The target is the cell division protein ZapA from Desulfurobacteriaceae, or possibly one domain of it.

Target sequence: MSLPETVEVVICGRKFNIKTDKDPEYVKSLAQKLESIVEKIRAGNSKVTFDKALIVASFYILDENESLRKRIQDLSTENKKLEEGAKILKKLAP

Starting minibinder, 63 residues: MSERERFKERFDDLAERLARLLRKFESGEDLSIEDVKDALDDLRDFAREFFEKFGFGAILDLL

The site runs along a target helix, where nonpolar F50, L54, I55, V56, F59 and Y60 lie among charged D51, K52 and D63. It extends to a strand bearing R14 to I18 and a loop bearing N45 and V48. All structures and effects described here come from computation, not experiment. Each step makes replacements in the best design so far, called the parent sequence.

The E16K, E26Q, L43Y, F56Y variant is predicted to bind less tightly than the parent sequence. No reliable placement emerges for it, so only the old contacts offer clues. Binder E26 forms a salt bridge with target R14 that neutral glutamine cannot keep, while L43 and F56 both lie against target F59, where added hydroxyls may be awkward.

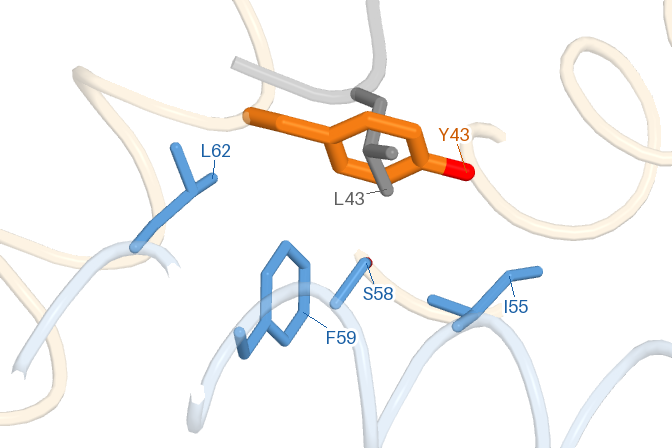
Binder L43Y near target I55, S58, F59 and L62, with the old side chain gray, the new one orange and target residues blue. Only one of the repeated predictions is pictured each time, with dashes for its possible hydrogen bonds; the text counts only contacts that most of the models share.

Relative to the parent sequence, I59F with L63V weakens the predicted association. Binder I59, in helix 3, fits against target V56, F59 and Y60, and the terminal L63 against N45, V48, K52 and V56. The new pose is uncertain, but a ring could crowd the first spot and a shorter side chain underfill the second.

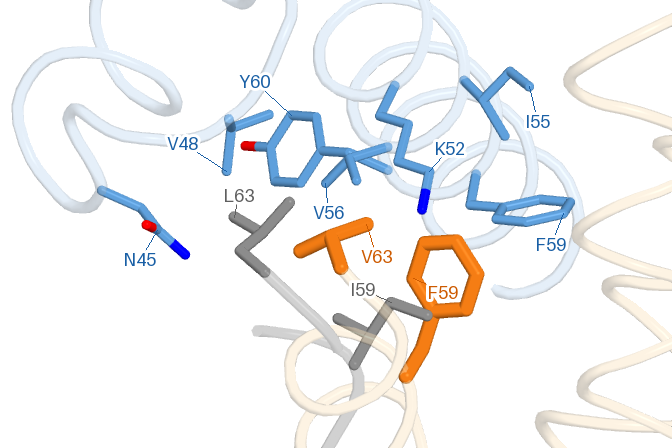
Binder L63V and I59F with target N45, V48, K52, V56, F59 and Y60.

With F11N and F51W applied, binding is expected to be reduced, and the model settles on no clear arrangement. Binder F11, in helix 1, covers target K52, I55 and V56, a surface that small, polar asparagine probably suits poorly. Tryptophan may also disturb the contact of binder F51 with target F59.

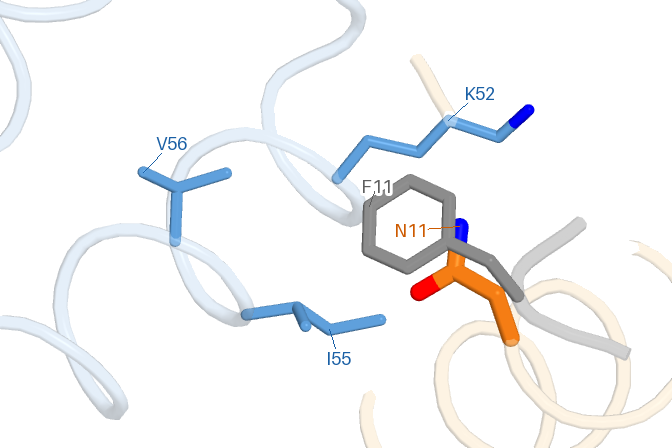
Binder F11N with target K52, I55 and V56.

In the A19Y, E26S variant, the modelled interaction is weakened, and its geometry is unresolved. Binder A19 sits against target D51, perhaps leaving little room for tyrosine. Serine lacks the charge and reach with which E26 meets target R14 and F16. Either replacement could be responsible.

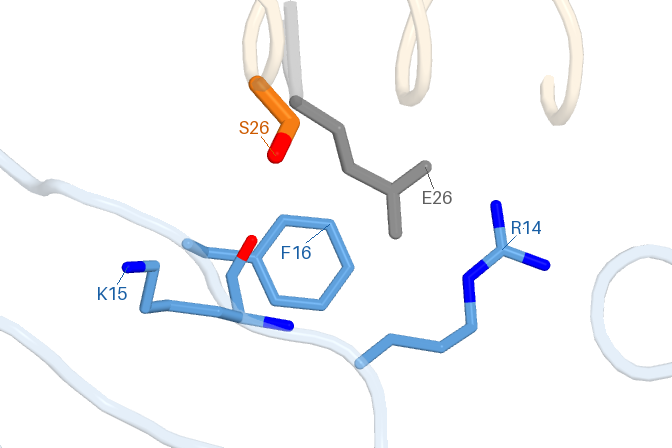
Binder E26S, laid onto the earlier design's pose, with target R14, K15 and F16.

The L60E variant is predicted to bind about as well as the parent sequence. Binder L60, in helix 3, only grazes target V56 and Y60, whereas glutamate hydrogen bonds to N45 and Y60 and rests against Y60. The cost of drawing a carboxylate out of water may offset these bonds, and the replacement is not kept at this step.

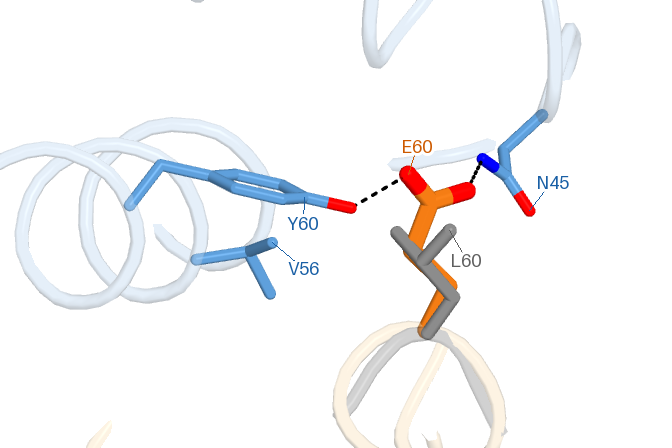
Binder L60E with target N45, V56 and Y60.

Relative to the parent sequence, S32D with F56V leaves the computed association about the same, and neither is adopted. Binder position 32 lies in a loop and makes no lasting target contact in either form. In helix 3, valine keeps the contacts of F56 with target Y60 and D63 but loses F59, which suggests the ring is dispensable.

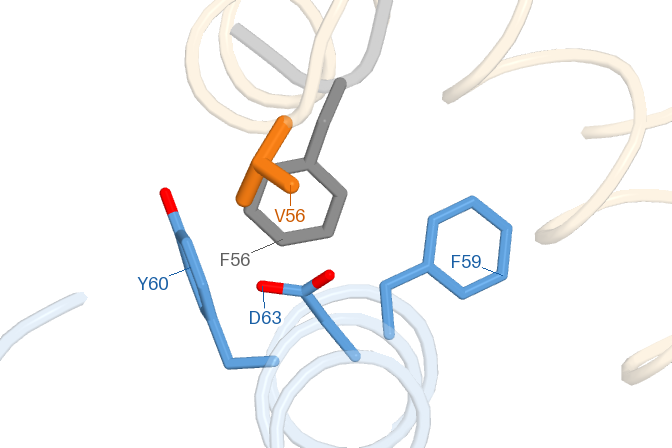
Binder F56V with target F59, Y60 and D63.

With E16R, L18F, L22A and F51W applied, predicted binding is reduced, and no dependable pose results. Binder L18 lies against target D51, L54 and I55, and L22 against F16, F50 and L54. Enlarging one leucine and truncating the other plausibly spoils the fit of helix 1, although the replacements near target D51 and F59 may contribute.

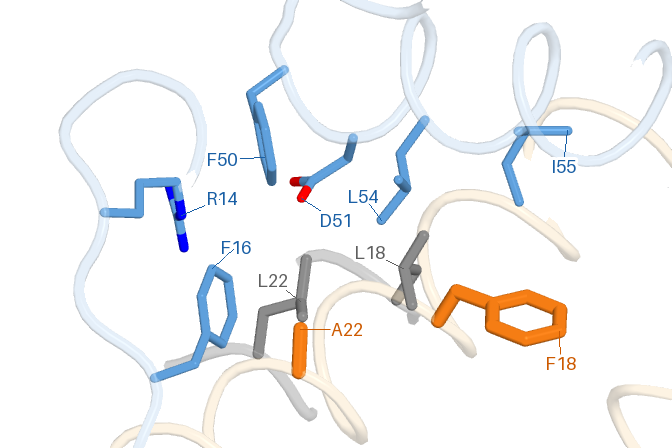
Binder L22A and L18F with target F16, F50, D51, L54 and I55.

In the A15R, A19I, F46L, I59L variant, the computed interaction is weakened, with the binder's placement in doubt. The two binder alanines face target K52 and D51, so larger residues may push helix 1 away, and arginine would bring positive charge beside K52. The other replacements reshape side chains that touch target F59.

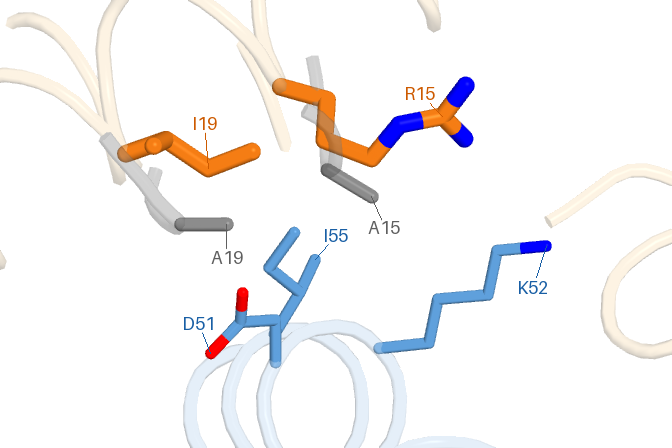
Binder A15R and A19I with target D51, K52 and I55.

The F25M variant is expected to bind about as well as the parent sequence. Binder F25, in helix 1, spans target F16, N17 and I18, while methionine touches only F16. A flexible nonpolar side chain seems sufficient beside this strand. The starting design remains the parent sequence.

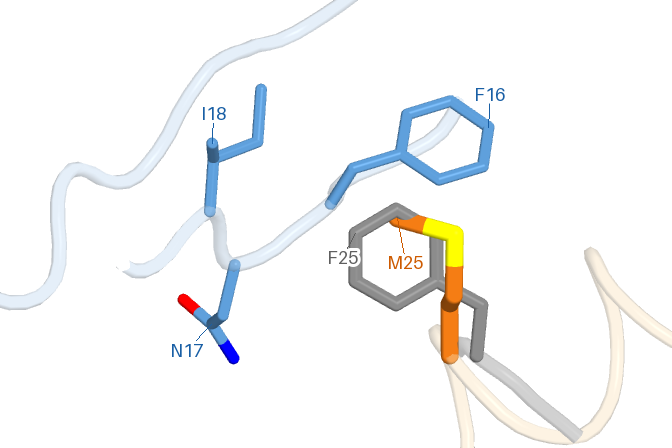
Binder F25M with target F16, N17 and I18.

Relative to the parent sequence, combining F25M, A39F, F56V and L60E greatly strengthens the predicted association, and all four are carried forward. Binder M25 now touches target I18 and forms a backbone-to-backbone hydrogen bond with N17. V56 again meets target Y60 and D63, and E60 again hydrogen bonds to N45 and Y60.

Only A39F, in helix 2, is previously untested, yet neither alanine nor phenylalanine makes a persistent target contact at this step. The contacts do not explain the size of the gain. The ring may brace the binder's helices, or replacements that seem neutral apart may cooperate.

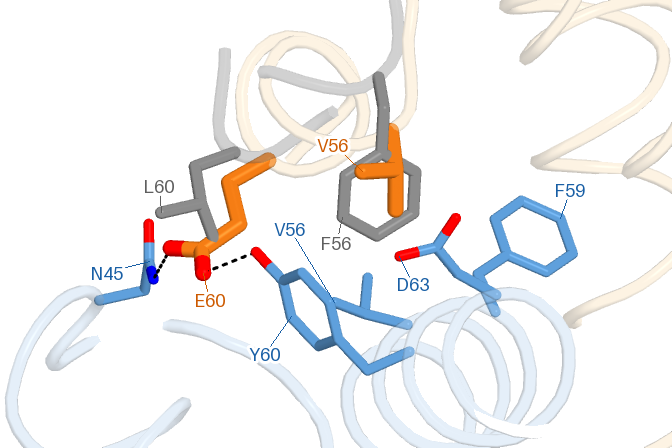
Binder F56V and L60E with target N45, V56, F59, Y60 and D63.

With K8Y and A19G applied, modelled binding is enhanced, and both join the parent sequence. Binder K8 sits near the similarly charged target K52, whereas tyrosine is neutral and makes no regular contact. Glycine only brushes target D51, which A19 rested against, and binder F11 gains contact with target F59. Relief of repulsion or of crowding could account for the result, but this step does not separate them.

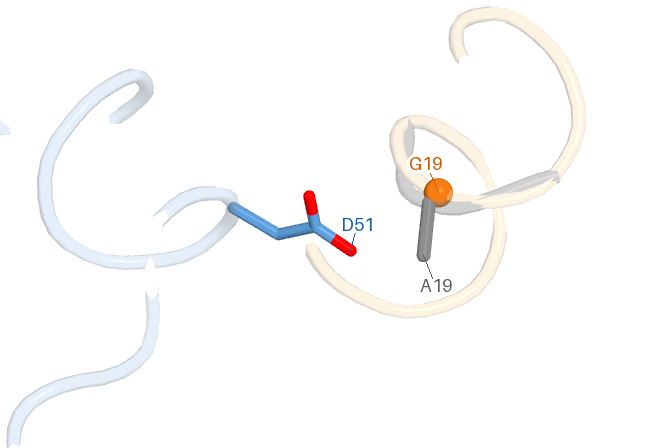
Binder A19G with target D51.

In the A15P variant, the predicted interaction is weakened. Binder position 15 shifts from target K52 to I55, the salt bridge from binder D12 to K52 disappears, and binder F11 and I59 lose target V56. New contacts from binder F50, L62 and L63 apparently do not compensate. Proline cannot donate a backbone hydrogen bond and probably distorts helix 1.

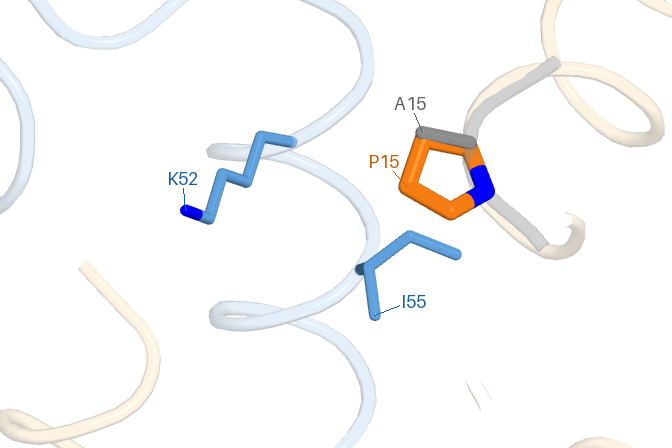
Binder A15P with target K52 and I55.

The F51R variant is predicted to bind more tightly than the parent sequence and takes its place. Like the phenylalanine, this helix 2 arginine lies against target F59 and D63, but it adds a salt bridge to D63. That pairing appears to outweigh the nearby positive charge of target K70. Packing around target F59 also shifts, as binder F50 and V56 gain contact while F11, L43 and F46 lose it.

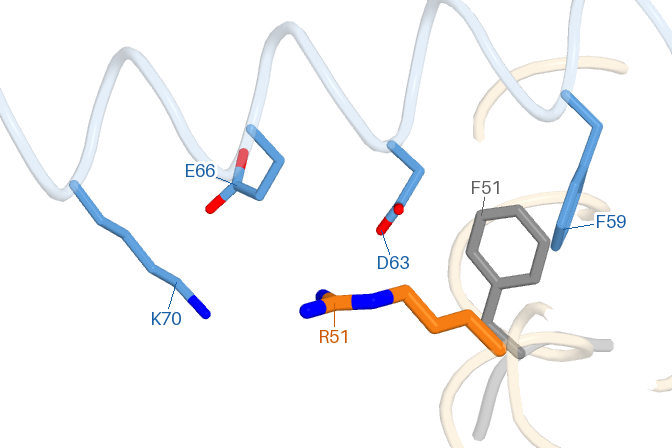
Binder F51R with target F59, D63, E66 and K70.

Relative to the parent sequence, R51I weakens the computed association, so arginine stays. Isoleucine still touches target D63 but forms no salt bridge and misses F59, where binder F46 returns and V56 drops away. Removing the like charge near target K70 is not enough, which suggests that length and positive charge are useful here.

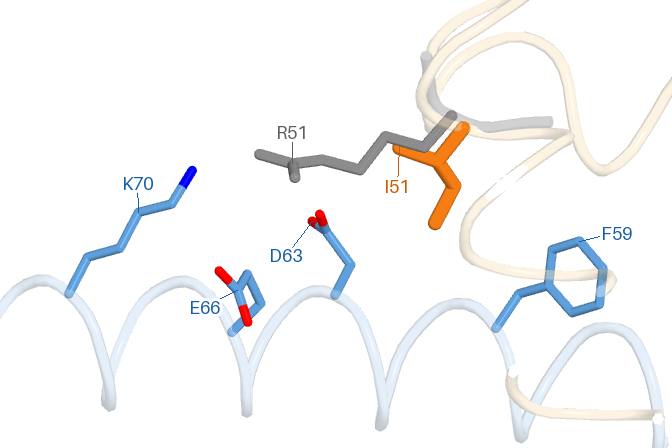
Binder R51I with target F59, D63, E66 and K70.

With I59L applied, binding is expected to be reduced. Leucine meets the same target residues as isoleucine, V56, F59 and Y60, although binder R51 loses its contact with F59. The contacts explain little, but the position of the side chain's branch may matter for a close fit.

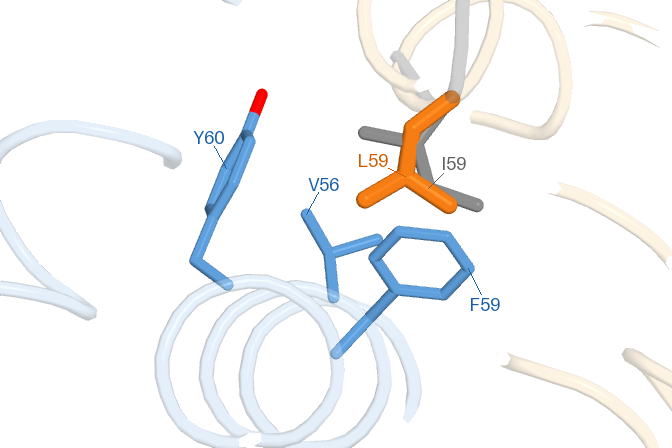
Binder I59L with target V56, F59 and Y60.

In the F11Y, L22E, E26K, L63F variant, the modelled interaction is greatly weakened, and no trustworthy pose is found. Judging from the parent sequence, glutamate at binder position 22 would put a charge against nonpolar target F16, F50 and L54, and lysine at 26 would repel target R14. The added hydroxyl at 11 and bulk at 63 could also disturb packing around target K52 and V56.

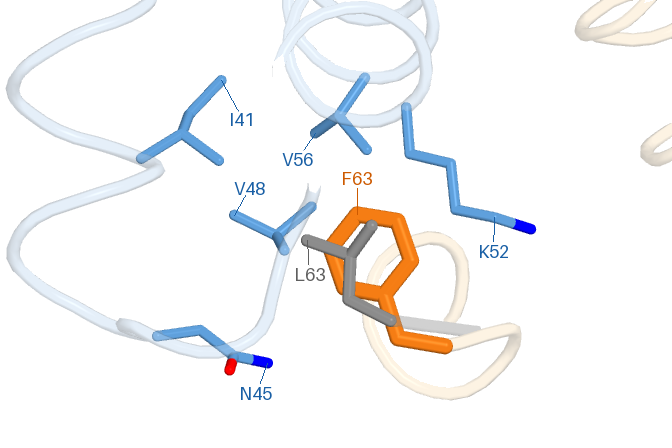
Binder L63F with target I41, N45, V48, K52 and V56.

The E26D, R51F, I59F, E60L variant is predicted to bind far less tightly than the parent sequence. The shorter binder D26 loses the salt bridge to target R14 and merely skims K15, while F51 loses the bridge to target D63. Binder L60 cannot keep the hydrogen bonds to target N45 and Y60, and the ring at 59 misses target V56. Packing shifts elsewhere too, so the lost polar links are a likely cause but are not isolated.

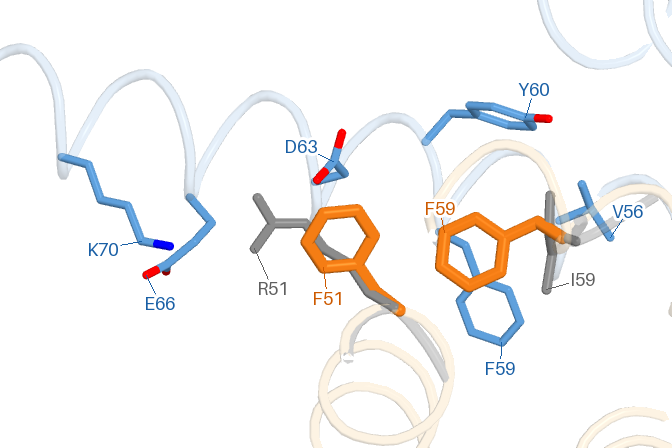
Binder R51F and I59F with target V56, F59, Y60, D63, E66 and K70.

The best design overall carries K8Y, A19G, F25M, A39F, F51R, F56V and L60E, and is predicted to bind far better than the start.

Final sequence: MSERERFYERFDDLAERLGRLLRKMESGEDLSIEDVKDFLDDLRDFAREFREKFGVGAIEDLL

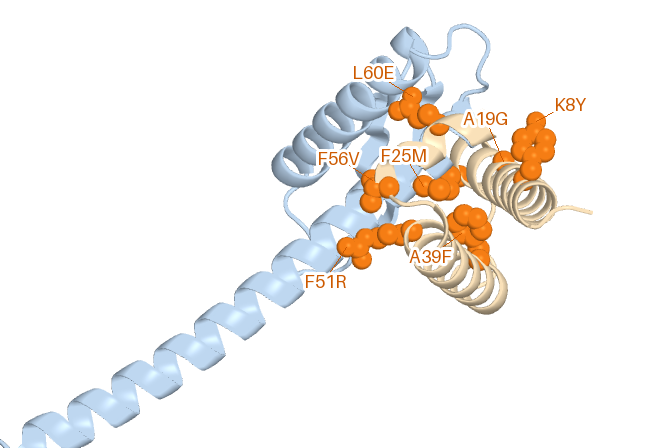
The final complex, with the target pale blue, the binder pale orange and side chains that differ from the start as orange spheres.

The predictions favor a binder with a closely fitted nonpolar center. In helix 1, F11, L18 and L22 cover the target from F16 and F50 to V56, and methionine at 25 suffices beside the strand. In helix 2, F39 touches target I55 in the final model, while A47 and F50 meet target F59. Valine is enough at binder position 56, isoleucine is preferred over leucine at 59, and leucine at 63 fits against target V48 and V56.

Around that center, the predictions favor polar side chains long enough to reach their partners: binder D12 to target K52, E26 to R14, E60 to N45 and Y60, and R51 to D63. Of these, only the arginine shows a gain as a single replacement. The models disfavor proline at binder position 15 and nonpolar residues in place of R51. Less certainly, because the evidence comes from combined replacements, they also disfavor positive charge near target K52 or R14, bulky residues at binder positions 15, 19 and 59, and small or polar residues at 11 and 22.